The target was a cold-shock domain (CSD) protein from Phytoplasma, possibly represented here by just one domain.

Target sequence: MSNNTKSISAFEGIVKWNAIDKGYGFIKSVKPMGEVLFNQIAEEFSIDETEIEQFINEREKLEDDLFFHCNSIVVGNEEAALSHYQEIKYKVLKENDRVRFFIKLVKGREQACYIKKED

Its site combined strands bearing exposed aromatic side chains with neighboring helical segments and several basic residues. The binder was a 65-residue minibinder that met this surface with two helices and the loop between them.

Starting sequence: SNKEKKEERLEELINEAMFLFLKNEIMDEDKPLSPKTSRILDESFELMDELAEDEEREMREYLNQ

Predicted structure:
């Protein structure tokens, strides 16, 4: 059987604060919001399923705040945008914004990735 | 490619900053960053500027064909 049935937890949270001048911040009140199939994630973000294998389903400590870097924020292809990296720096997450994202584990440390601002 | 190397380095800088940030257990907005952590984050921002310039140049070259 193929890996088409593999899924991973999506999460939601609230931006605790964002140090815009340094490009990092933390998300609070993190909780799971359902599972998404690997192939749906790969299609949405144009990534290999092997990258999704770094994502986690459950946090080690649910109550901990979660680190993010601005490079993990998903931006659209807007006609006015000059470049992906410049658009990320201008697409600012603010305190108390609601976000959804996945969590990846890098050398035993959790960080948010593929962060989208909720409506 | 040169872009791929820069993107790999950017990921390395982000992960190193995260590690230092968590090692020092500083999660409050009002706490100052260590000089080392601040430099890593500044370097990541400069690298993002370089990548933006590279993308803009590639777009300009495409449009001038």
């Amino acid at each position: 059987m193929s890996n088409n049935t593999k899924s991973i937890s999506a999460f939601e949270g609230i931006v605790k604060w964002n140090a815009i001048d340094k490009g990092y911040g933390f998300i609070k009140s993190v909780k799971p919001m359902g599972e998404v199939l690997f192939n749906q994630i790969a299609e949405e973000f144009s990534i290999d399923e092997t990258e999704i294998e770094q994502f986690i389903n459950e946090r080690e400590k649910l109550e901990d705040d979660l680190f993010f870097h601005c490079n993990s924020i998903v931006v659209g292809n807007e006609e006015a945008a000059l470049s992906h990296y410049q658009e990320i720096k201008y697409k600012v997450l603010k305190e108390n914004d609601r976000v959804r994202f996945f969590i990846k584990l890098v050398k035993g440390r959790e960080q948010a990735c593929y962060i989208k601002k909720e409506d | 490619s040169n872009k791929e190397k820069k993107e790999e380095r950017l990921e390395e800088l982000i992960n190193e900053a995260m590690f230092l940030f968590l090692k020092n257990e500083i999660m409050d907005e009002d706490k100052p960053l260590s000089p080392k952590t601040s430099r890593i984050l500044d370097e990541s921002f400069e690298l993002m500027d370089e990548l933006a310039e590279d993308e803009e140049r590639e777009m300009r070259e495409y449009l001038n064909q």

All structures were computed, and every judgment of binding came from a prediction of interface quality rather than a measurement. Each step made one change to the parent sequence, meaning the best design up to that point.

The first change was L22Y, in the binder's first helix, where leucine rested against target R109. Predicted affinity rose sharply. The tyrosine kept that contact, reached target F67, and hydrogen-bonded to the backbone of target F67 and E110. Elsewhere, binder F19 met target V106 and K107, and binder D28 formed a salt bridge with target K16. A ring tipped with a hydroxyl probably suited a spot offering both packing surface and free backbone groups. L22Y was carried forward.

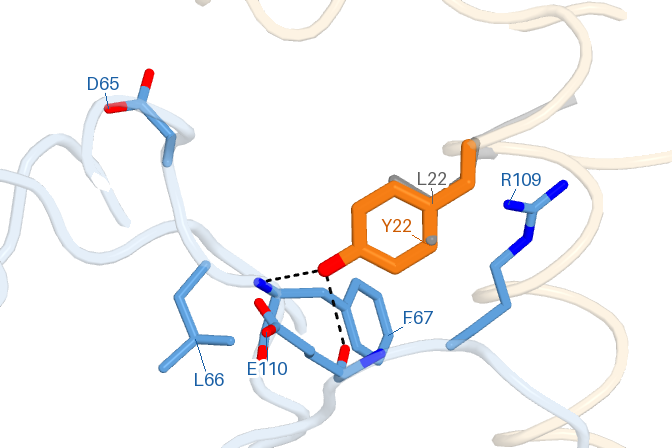
L22Y beside target F67, R109 and E110, with the old side chain in gray, the new one in orange and target residues in blue. Each close-up shows one of several predicted models, with close polar atoms joined by dashes; the discussion ignores those that don't recur across predictions.

Y22M then put methionine in place of the tyrosine that engaged target F67, R109 and E110. This variant ranked lower, so tyrosine stayed. Methionine touched only R109, and the contacts recently gained by binder F19 and D28 disappeared. Like leucine, it offered neither a ring nor a hydroxyl, suggesting that hydrophobicity alone was not enough here.

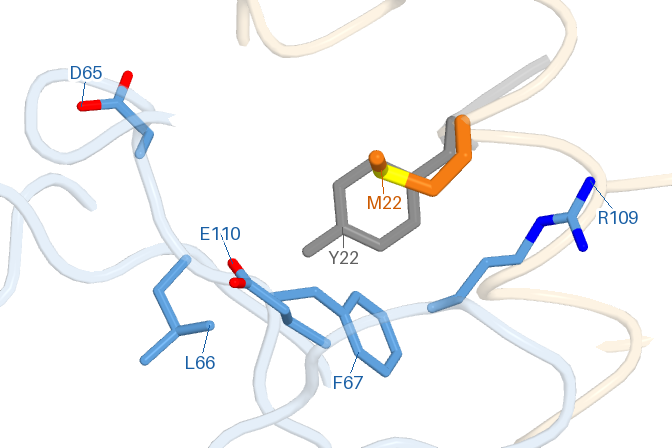
Y22M with target F67, R109 and E110.

In the binder's loop, E29K reversed the charge of a glutamate lying against target W17. Predicted affinity hardly moved, and the parent sequence was retained. Lysine still lay against W17 and added a salt bridge to target E95, while the bridge from binder D28 to target K16 was lost. Gain and loss may have cancelled.

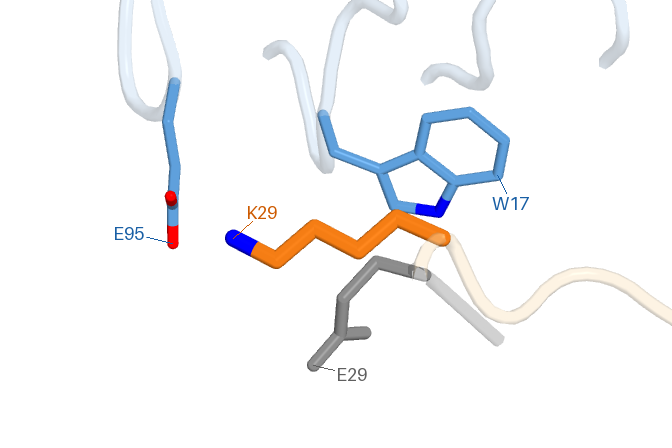
E29K near target W17 and E95.

The next step, I14L, exchanged isomers in the first helix, where isoleucine contacted target H69 and N71. The result was a far poorer predicted binder and was set aside. It could not be placed on the target with any certainty, leaving no contacts to interpret. Leucine branches farther from the backbone than isoleucine does, so the site may depend on that precise shape.

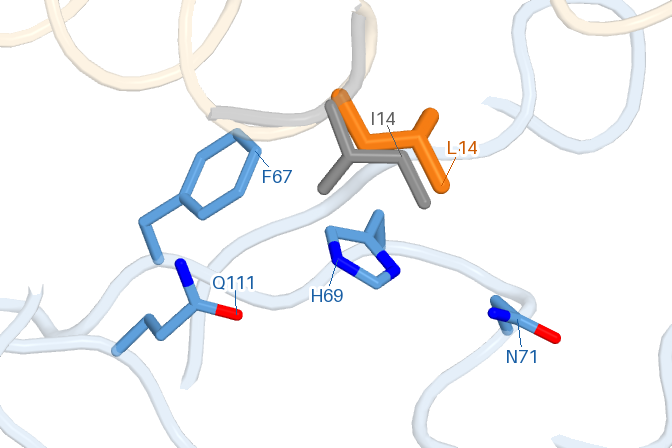
I14L with target F67, H69, N71 and Q111.

I14N replaced the same isoleucine, against target H69 and N71, with a polar amide. It ranked far below the parent sequence. Asparagine touched H69 and hydrogen-bonded to it but no longer reached N71. Taken together, the two substitutions suggested that this position needed both the shape and the nonpolar surface of isoleucine, which was kept.

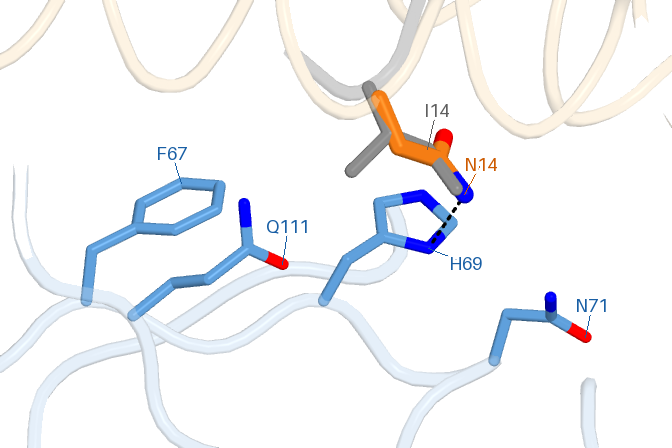
I14N among target F67, H69, N71 and Q111.

Farther along that helix, F19N removed a ring that touched target V106, K107 and R109. The ranking was essentially unchanged, and the change was not adopted. Asparagine traded the packing for a hydrogen bond to R109, and binder E56 picked up a contact with target L82. The ring's contacts were apparently modest in value or easily replaced.

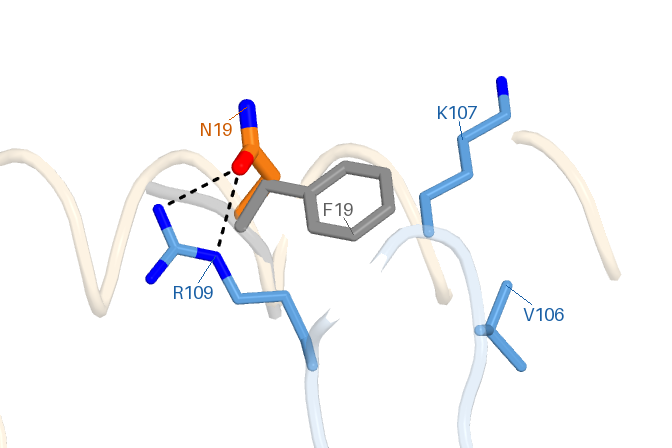
F19N beside target V106, K107 and R109.

In the binder's second helix, L41Y enlarged a leucine nestled against target K22 and Y24. Predicted affinity fell steeply, and leucine remained. Tyrosine touched the same residues, although the salt bridge between binder D28 and target K16 vanished. These contacts did not readily explain so large a fall; the bulkier, more polar ring may have disturbed how the binder sat.

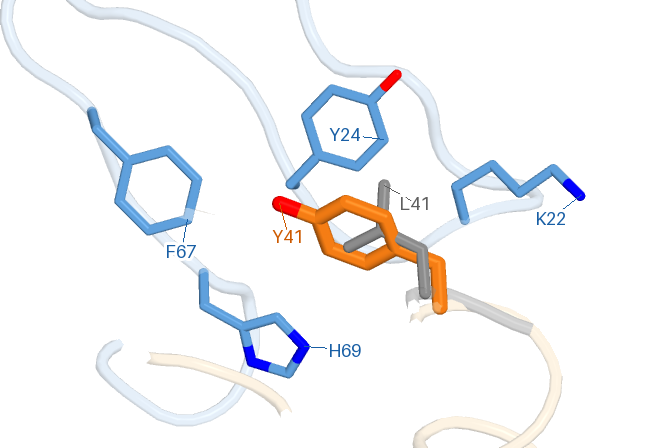
L41Y with target K22, Y24, F67 and H69.

F21I changed a first-helix phenylalanine that faced the aromatic cluster of target Y24, F26 and F67. This made a better predicted binder. Isoleucine held on to Y24 and F26, and the neighboring binder Y22 now reached F26 as well. The smaller side chain may have let that tyrosine settle more closely onto the cluster. F21I joined L22Y in the parent sequence.

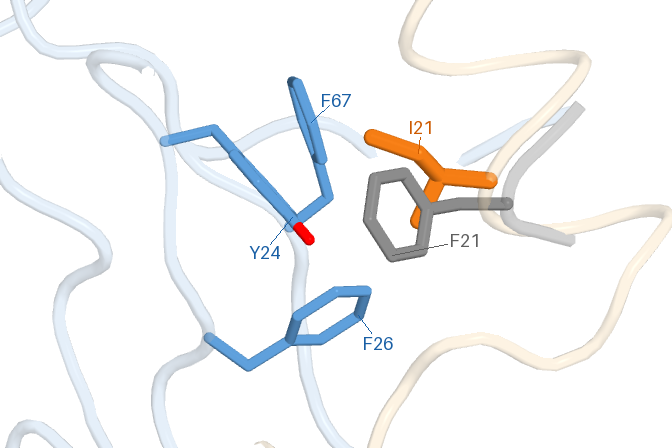
F21I facing target Y24, F26 and F67.

One turn away, M18S shortened a methionine that stretched across target F67, V106, R109 and Q111. The variant ranked lower and was dropped. Serine retained F67 and Q111 but lost V106 and R109. Methionine's long, flexible chain probably filled a space that a small polar residue left open.

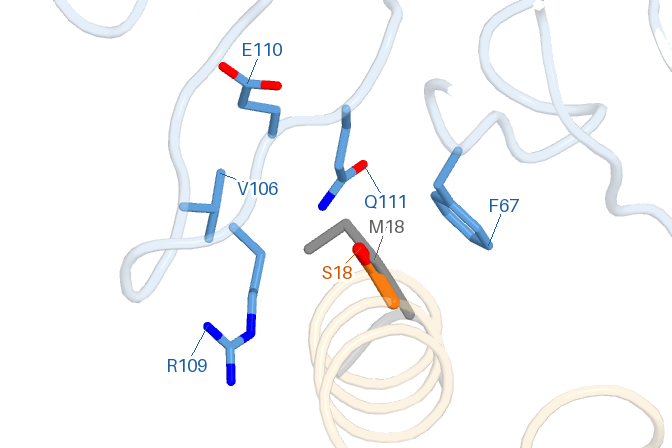
M18S with target F67, V106, R109 and Q111.

L51D introduced an acid into the second helix, where leucine leaned on target Y85. Predicted affinity fell, so the parent sequence stood. Aspartate made no lasting contact with the target. Being short and charged, it was likely a poor substitute for leucine in covering an aromatic ring.

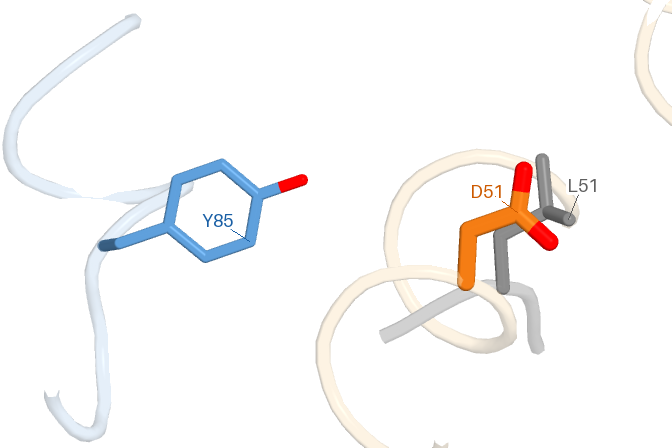
L51D next to target Y85.

Binder L10 touched the same target Y85 from the first helix, and the next step was L10Y. It ranked much lower and was discarded. Tyrosine contacted target N71 as well as Y85, and binder A52 also reached Y85. However, binder I14 lost target N71, and binder M48 lost target C70. The larger ring seemed to gain its contact by displacing better-fitting neighbors.

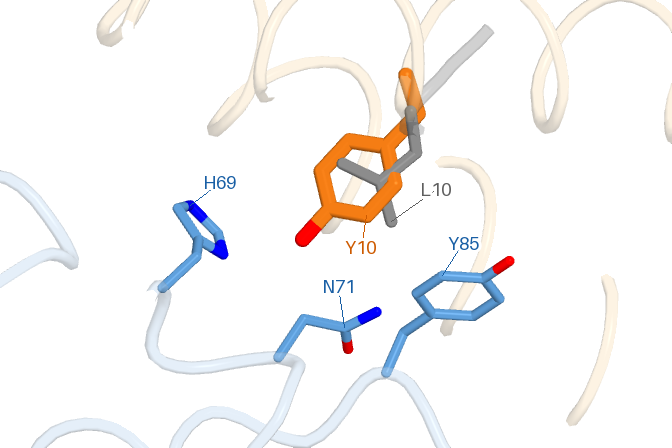
L10Y near target H69, N71 and Y85.

N15D placed a negative charge in the first helix, where asparagine touched target V106 and hydrogen-bonded to target Q111. Predicted affinity stayed about level, and asparagine was retained. Aspartate preserved both interactions, while binder E56 gained a contact with target L82. Both side chains are similar in size and can accept a hydrogen bond, which may be all this position required.

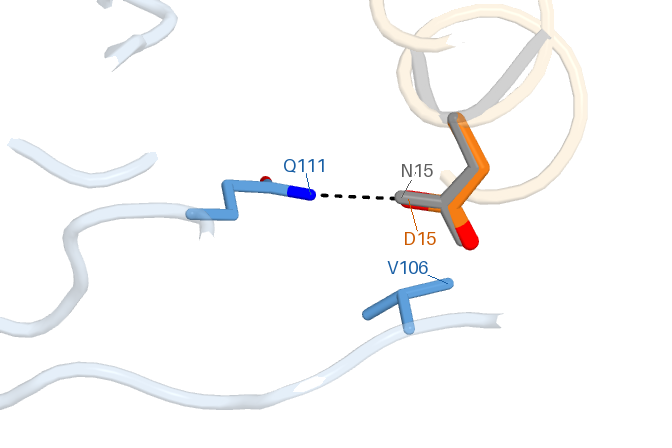
N15D with target V106 and Q111.

In the second helix, F45M replaced a ring that contacted target D21, K22, G23, C70 and K89. The variant ranked higher. Methionine touched only K22, G23 and C70, while binder A52 gained a contact with target Y85. A slimmer, flexible chain may have allowed the helix to seat better, even with fewer partners of its own. F45M was carried forward alongside L22Y and F21I.

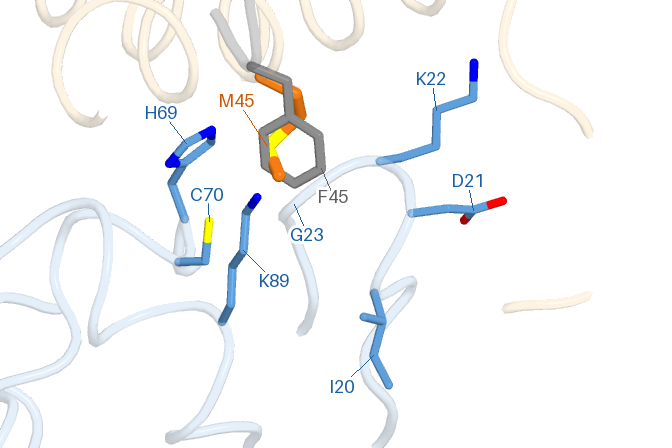
F45M among target D21, K22, G23, C70 and K89.

In this parent sequence, binder L41 lay against target Y24, and L41S made it small and polar. The outcome was a much poorer predicted binder, which was not kept. No reliable arrangement of the complex emerged, so the cause could only be inferred: serine probably provided too little nonpolar surface to cover the target's ring.

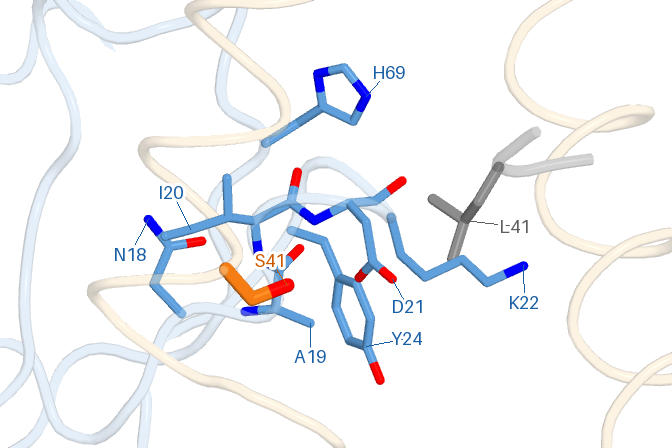
L41S laid onto the parent sequence's pose, with target D21, K22, Y24 and H69.

M27L altered a loop methionine whose side chain touched target F26 and whose backbone hydrogen-bonded to target K16 and W17. It ranked about even with the parent sequence, which stayed in place. Leucine maintained the F26 contact and the bond to W17, though not the one to K16. Either hydrophobic side chain appeared adequate, perhaps because the backbone did part of the work.

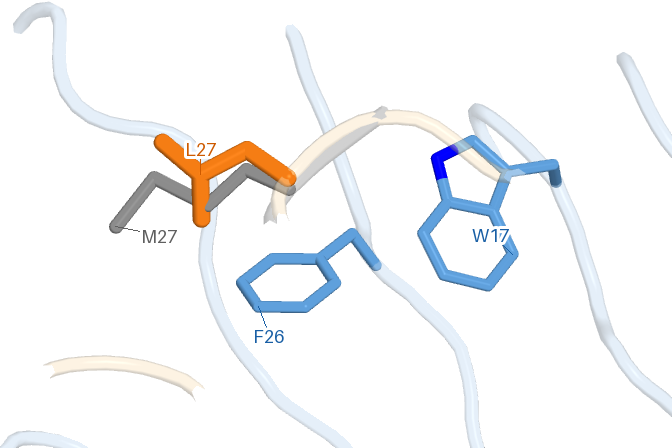
M27L beside target W17 and F26.

L41E put glutamate in place of the binder leucine resting on target Y24. Predicted affinity dropped sharply, and the change was rejected. The binder's placement was too uncertain to assign contacts, but burying a charge against the ring would probably be costly. With tyrosine and serine also faring badly, the position seemed to call for a medium-sized, nonpolar side chain.

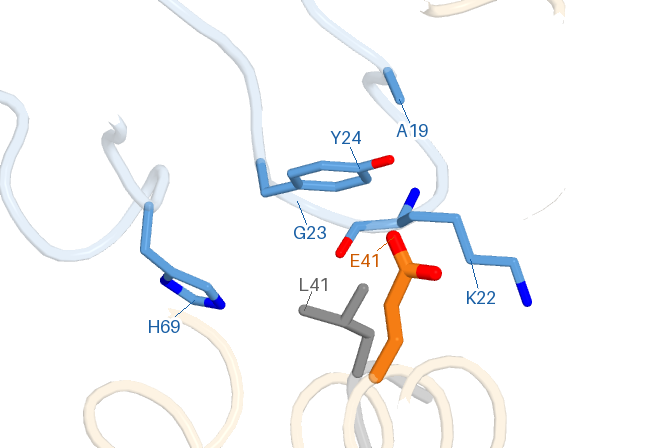
L41E overlaid on the parent sequence's pose, with target K22, G23, Y24 and H69.

The best design overall combined F21I, L22Y and F45M. It ranked far above the starting sequence, and its interface was predicted with confidence.

Final sequence: SNKEKKEERLEELINEAMFLIYKNEIMDEDKPLSPKTSRILDESMELMDELAEDEEREMREYLNQ

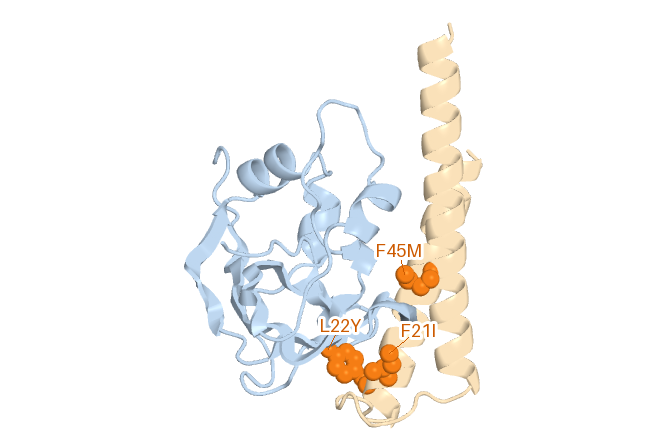
The final complex, with the target in pale blue, the binder in pale orange and the side chains changed by F21I, L22Y and F45M as orange spheres.

The predictions favored a binder that covered the target's aromatic residues with closely fitted side chains. In the first helix, that meant tyrosine at position 22 to bond with the backbone of target F67 and E110, isoleucine at 21 against target Y24 and F26, a long nonpolar chain at 18, and isoleucine at 14 against target H69 and N71. In the second, it meant leucine at 41 on target Y24, methionine at 45 beside target G23 and C70, and leucine at 51 on target Y85. Around this core, binder E11, D28, D42 and D49 paired with target K104, K16, K22 and K89, respectively, although no step changed those acids.

Binder positions 15, 19, 27 and 29 tolerated the substitutions tried. The predictions disfavored polar or charged replacements at 14, 18, 41 and 51, altered branching at 14, and bulky tyrosines at 10 and 41. Among the aromatic side chains compared, only the tyrosine at 22 was preferred, and at 21 and 45 slimmer hydrophobic residues ranked higher than rings.